The target is a DUF1642 domain-containing protein from Enterococcus faecalis, or possibly one domain of it. The site is mostly loops, where hydrophobic side chains lie among acidic ones. The binder is a nanobody.

Target sequence: MMNTNEKEQLYYVDFINDGDVHKRLILDHENGKYNIVDWSDNLIGLVQEMFTEQEIKAIDERYWPFAVKLEEE

Starting nanobody: QVQLQESGGGLVQAGGSLRLSCAASGRISSDYALGWFRQAPGTEREFVAAISWKNGNTYYADSVKGRFTISIDKAKNTVYLQMNSLKPEDTAVYYCAAWYAGRPIDNVDYWGQGTQVTVSS

Predicted starting complex, target first:
């Protein structure tokens, strides 16, 4: 199995990011619905909060200006 | 550029215990989950357990809850799977995996080579 990958850039979508306050887009995997939530970290297996550019634009192109680049460093 | 190497597999009687280790070489993003999947012959690879590198939050498949415990040692770049009360149906090749915790759990970026666990009745 080939294990070398070039990973696509991931983003959060934050409609409000005012220091301590976030309004972040998530996809709830239990019901397949999008929600906007206050900050929530790493809910493994329950929600998706990281998206590719293509995924964001497929949801709604107007969301793209709210994308926040995930930094590896 | 993360390489994952599993160890700790083997043969054990039903009711017994094993501890699997997965050593990561290279830098692990704090946004990653590390975890375990398993595959028995003739079946699809299935999720077992995961832990967030950043905050230690855990998630388990229903079939292993209460019997398996996942943990990390950041100083050693290692994730562990403590498997207690083992059953013959736990027999499988166990794979260590790494993926972004905010992505679906089938979006695995890195796989280990696997370690065999065999539980005899």
């Amino acid at each position: 199995m080939m294990n070398t990958n070039e990973k696509e850039q991931l983003y959060y979508v934050d409609f409000i990011n005012d220091g301590d306050v976030h309004k972040r887009l998530i996809l709830d995997h239990e019901n397949g619905k999008y929600n906007i939530v206050d900050w929530s970290d790493n809910l493994i297996g329950l929600v998706q909060e990281m998206f590719t550019e293509q995924e964001i634009k497929a949801i709604d192109e107007r969301y793209w200006p709210f994308a926040v680049k995930l930094e590896e460093e | 550029q993360v390489q994952l190497q599993e160890s700790g597999g083997g043969l054990v009687q039903a009711g017994g215990s094993l501890r699997l280790s997965c050593a990561a070489s290279g830098r692990i993003s704090s946004d990653y989950a590390l975890g375990w999947f398993r595959q028995a012959p003739g079946t699809e690879r299935e999720f077992v357990a995961a832990i967030s590198w950043k905050n230690g939050n855990t998630y388990y498949a229903d079939s292993v809850k209460g019997r398996f415990t996942i943990s990390i040692d950041k100083a050693k770049n290692t994730v562990y799977l403590q498997m207690n009360s083992l059953k013959p149906e736990d027999t499988a090749v166990y794979y260590c995996a790494a993926w972004y915790a905010g992505r679906p759990i089938d979006n695995v970026d890195y796989w280990g080579q696997g370690t065999q666990v065999t539980v005899s009745s």

Numbering runs sequentially along each chain, not by an antibody scheme. The site includes target K7 and L10, the stretch from D41 to E55, and the tail from L70 onward. Every gain, loss and tie below, like every structure, is computed rather than measured. Each trial changes the working design, the best nanobody so far.

## Trial 1: Y100->A

In CDR3, Y100 packs against target L10, M50, L70 and E72, and hydrogen-bonds to E72. With alanine the design ranks worse. No reliable pose emerges, probably because a methyl group cannot cover the hydrophobic patch as the ring does.

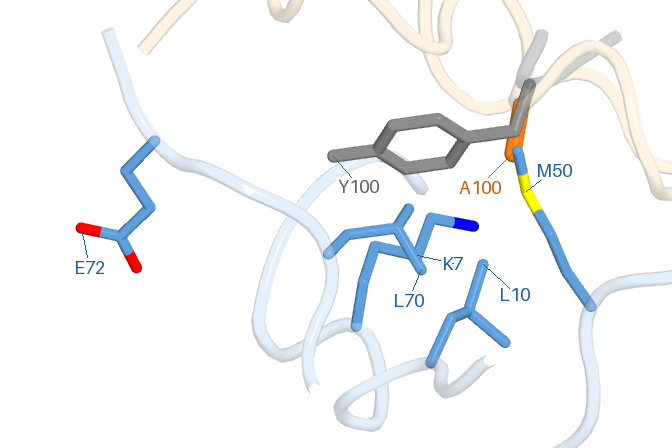
Y100->A beside target L10, M50, L70 and E72, with the old side chain gray, the new one orange and target residues blue. Dashes in these pictures mark polar contacts in a single prediction; the discussion ignores those that don't recur across predictions.

## Trial 2: N107->D

N107, in CDR3, has no stable contact with the target. The change is a predicted gain and joins the working design. Aspartate makes no stable contact either, so the interface offers no explanation.

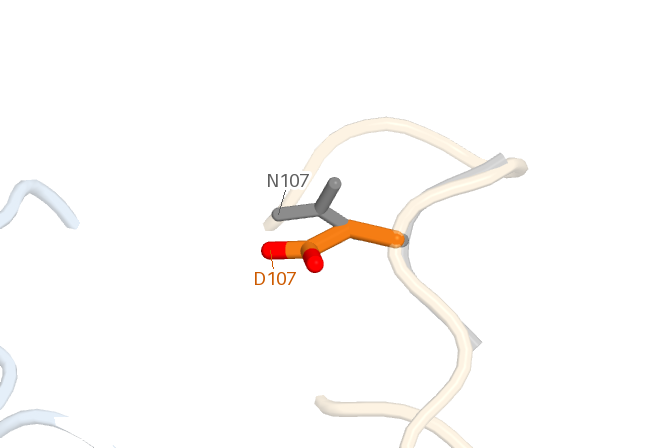
N107->D, with no target residue near enough to draw.

## Trial 3: I51->W

CDR2's I51 only grazes target I44. The variant ranks far worse, and its placement is uncertain. This position usually faces the nanobody's core, where tryptophan's bulk could distort the loop.

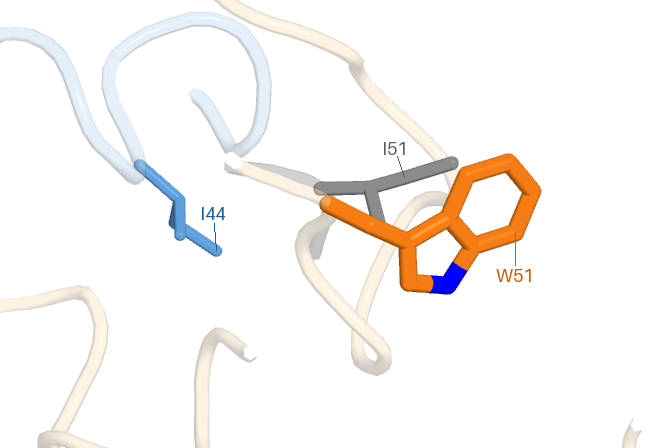
I51->W near target I44.

## Trial 4: N57->Q + Y59->W + G102->S

In CDR2, N57 rests on target N42, and Y59 on I44 and G45. In CDR3, G102 hydrogen-bonds backbone to backbone with target E49 and M50. Together the changes give a large predicted loss and no dependable pose. Serine may crowd the close backbone pairing, but no single change can be blamed.

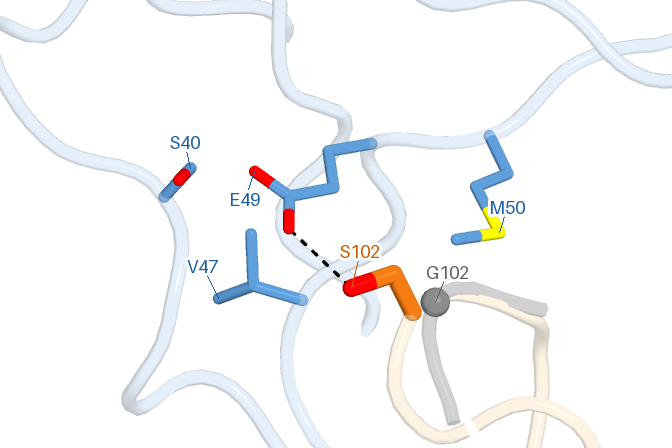
G102->S among target S40, V47, E49 and M50.

## Trial 5: A33->L

A33, in CDR1, lies against target I44. Leucine is predicted to be neutral and is not adopted. It holds no lasting contact, while binder K54 gains a salt bridge to target D41 and binder Y59 trades packing on I44 for a hydrogen bond to its backbone. These shifts may cancel out.

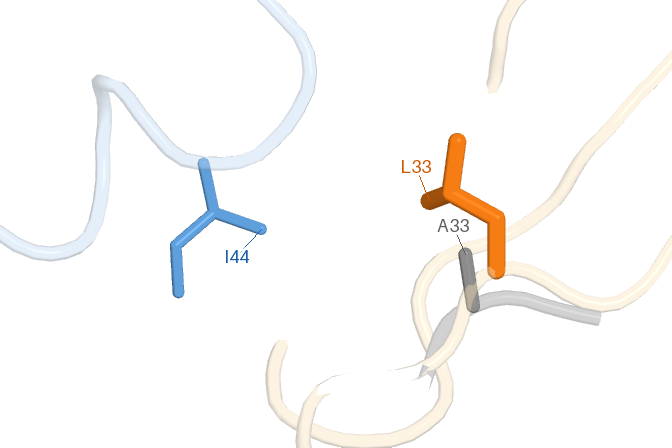
A33->L near target I44.

## Trial 6: Y32->D

CDR1's Y32 makes no consistent target contact at this stage. The aspartate variant is a poorer predicted binder. It gains no contact, and its negative charge may be unwelcome near this acidic site.

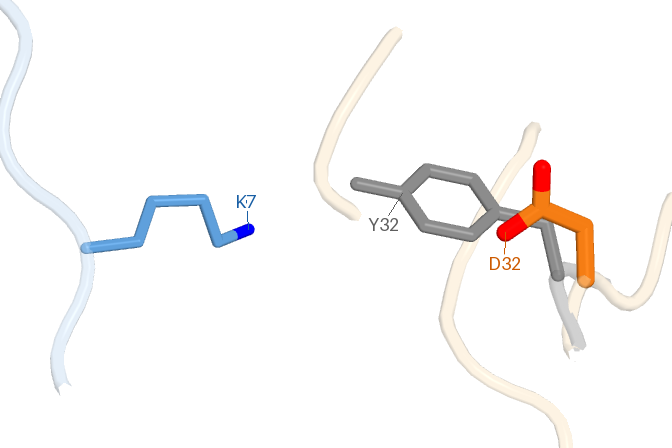
Y32->D near target K7.

## Trial 7: Y32->R

The same tyrosine, without a consistent contact, becomes arginine. The design ranks about the same, and Y32 stays. Arginine finds no partner either, but the tie suggests that aspartate's cost is not simply the loss of the ring.

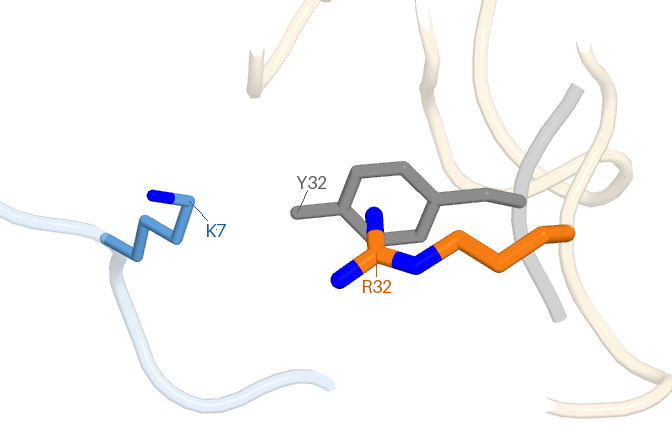
Y32->R near target K7.

## Trial 8: S29->H + Y100->K + R103->H

CDR1's S29 touches target E73, and Y100 covers L10, M50 and L70. CDR3's R103 packs on target L10 and M50, hydrogen-bonds to the M50 backbone and forms a salt bridge with E55. The variant is far inferior by the score and has no credible pose. Replacing both large side chains on the hydrophobic patch is a likely cause, though the effects cannot be separated.

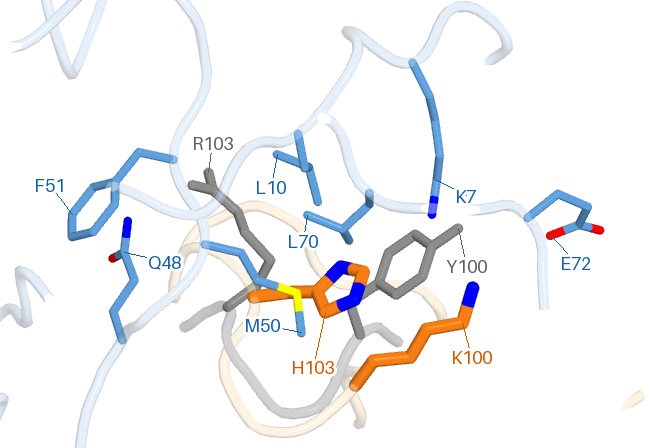
Y100->K + R103->H among target L10, Q48, M50, L70 and E72.

## Trial 9: N57->R

N57 sits against target N42. Arginine is predicted to be deleterious. It only brushes D41, N42 and I44, and binder N55 loses its hydrogen bond to the D41 backbone. The longer side chain seems to unsettle CDR2 without pairing with the nearby acid.

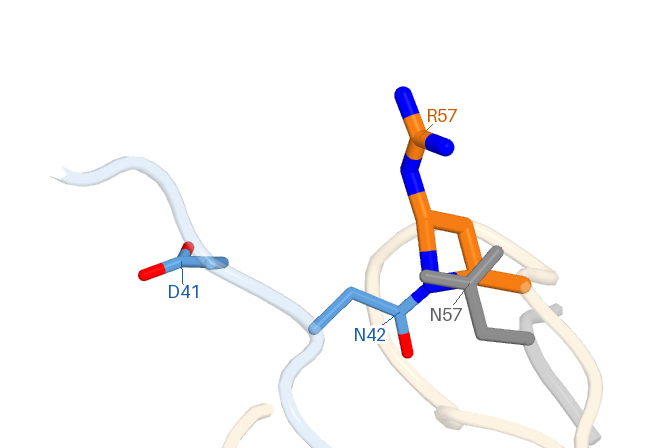
N57->R beside target D41 and N42.

## Trial 10: I105->H

I105, in CDR3, packs against target G45. The result is a predicted loss. Histidine hardly reaches G45, and a polar ring may fit this spot less snugly than a branched hydrocarbon.

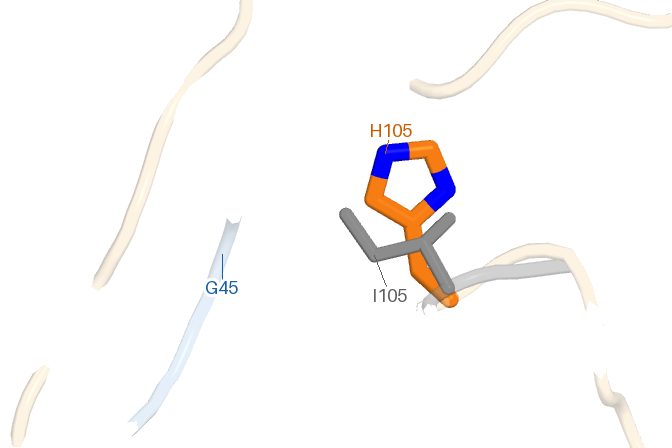
I105->H beside target G45.

## Trial 11: I51->M

I51, in marginal contact with target I44, becomes methionine. The ranking is essentially unchanged, so isoleucine remains. Methionine keeps the faint contact, though binder N55 loses its bond to the target D41 backbone. A flexible chain presumably fits where tryptophan's rigid rings do not.

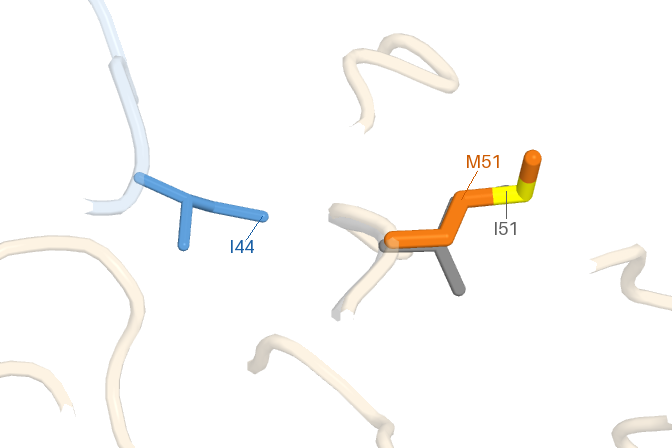
I51->M near target I44.

## Trial 12: S52->D + W53->R + V108->P

CDR2's S52 lies on target I44, while its neighbor W53 and CDR3's V108 have no persistent contact. This combination is a much poorer predicted binder, with no trustworthy pose. A charge against hydrophobic I44 or a proline constraining CDR3 could be responsible, but none of the changes is tested alone.

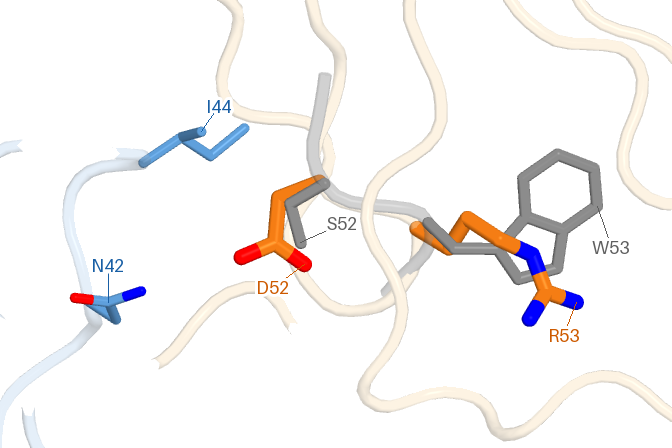
S52->D + W53->R near target N42 and I44.

## Trial 13: D109->S

In CDR3, D109 rests against target K7. Serine ranks worse. The contact disappears, suggesting that aspartate's reach or negative charge suits the lysine.

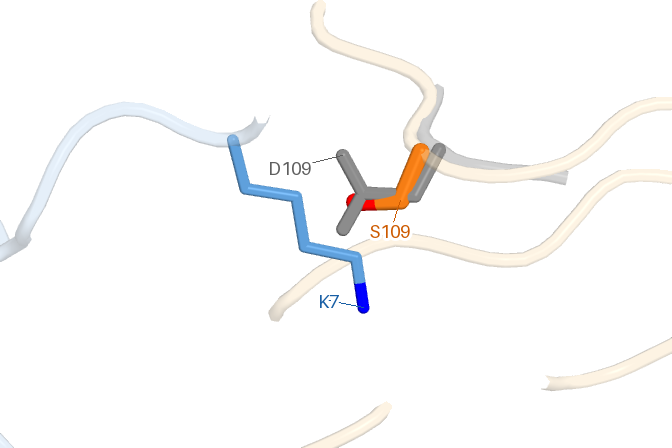
D109->S near target K7.

## Trial 14: I28->R

CDR1's I28 lightly touches target E73. The variant is inferior by the score. Arginine touches E73 just as lightly, with no salt bridge, so the contacts leave the loss unexplained.

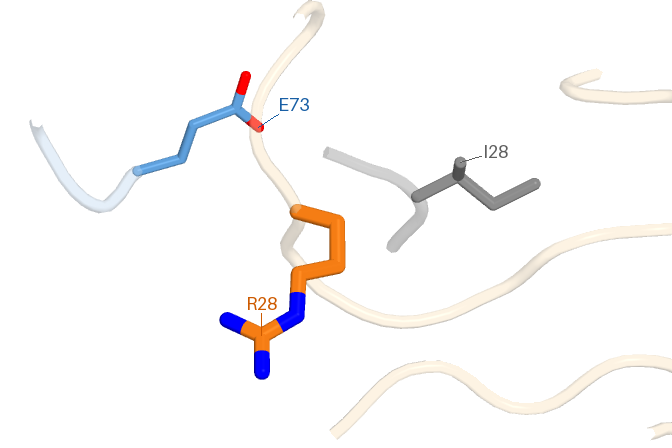
I28->R near target E73.

## Trial 15: D31->H + A33->L + Y59->F

CDR1's D31 packs on target M50, A33 on I44, and Y59 on I44 and G45. The set is predicted to be beneficial, and all three changes enter the working design.

H31 reaches L70 as well as M50 and hydrogen-bonds to the E71 backbone. L33 skims G45, and F59 packs on G45 and L46. Binder S29 gains a hydrogen bond to target E72, and binder K54 a salt bridge to D41. Trading an acid for a ring plausibly suits the hydrophobic patch and its acidic rim. A33->L alone is neutral, but the gain cannot be assigned to any one change.

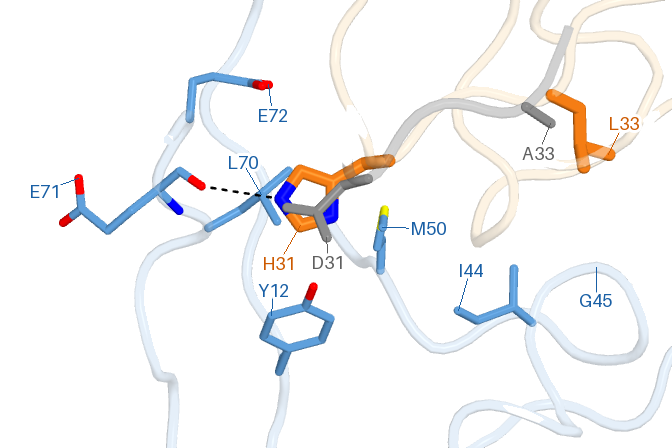
D31->H + A33->L among target I44, G45, M50, L70, E71 and E72.

## Trial 16: W99->K

CDR3's W99 has no regular contact with the target. With lysine the design ranks better, and the change is kept. K99 has no regular contact either. Long-range attraction to the acidic target is possible, but the contacts show no cause.

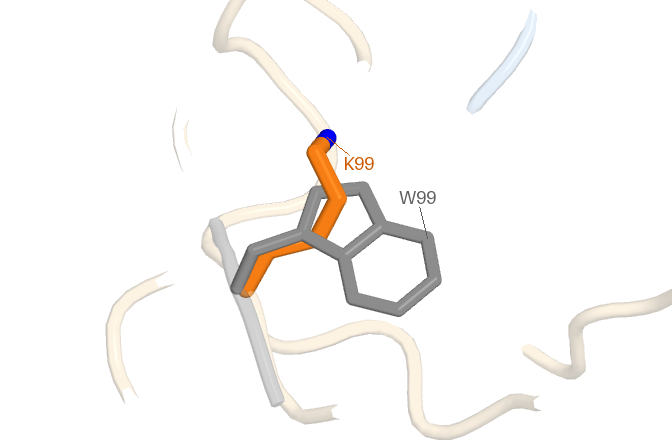
W99->K, with no target residue close enough to show.

## What the target wants

The best design carries D31->H + A33->L + Y59->F + W99->K + N107->D. It ranks far better than the start, and its interface is predicted with confidence.

Final nanobody: QVQLQESGGGLVQAGGSLRLSCAASGRISSHYLLGWFRQAPGTEREFVAAISWKNGNTFYADSVKGRFTISIDKAKNTVYLQMNSLKPEDTAVYYCAAKYAGRPIDDVDYWGQGTQVTVSS

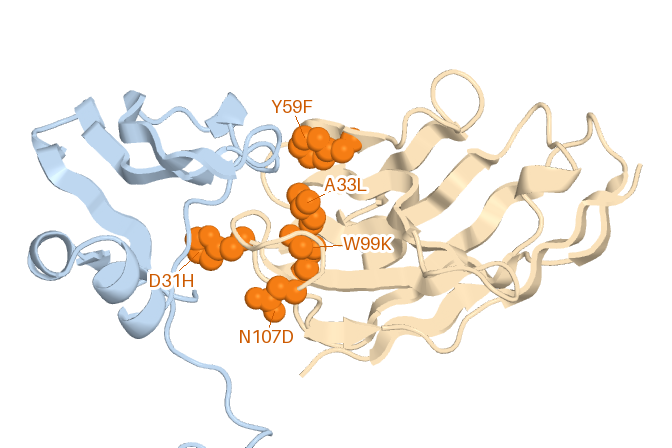
The final complex, with the target pale blue, the binder pale orange and the side chains that differ from the start as orange spheres.

The predictions favor covering target L10, M50 and L70 with side chains that both pack and make polar bonds. Binder Y100 supplies a ring and a hydrogen bond to E72, R103 a long chain and a charge for E55, and H31 a ring and a bond to the E71 backbone. Glycine at binder 102 allows backbone pairing with E49 and M50. Of these four positions, only Y100 is tested alone.

At the edges, the model favors polar partners: binder K54 and N55 for target D41, R27 and S29 for the acidic tail, and D109, Y110 and, in the final design, Y32 for K7. Hydrophobic F59 covers target G45 and L46. D107 and K99 bring predicted gains without steady contacts.

The predictions argue against alanine at binder 100, serine at 109, tryptophan at 51, aspartate at 32 and histidine at 105. Positive charge is no general remedy for this acidic site: arginine is neutral at 32 and a predicted loss at 28 and 57.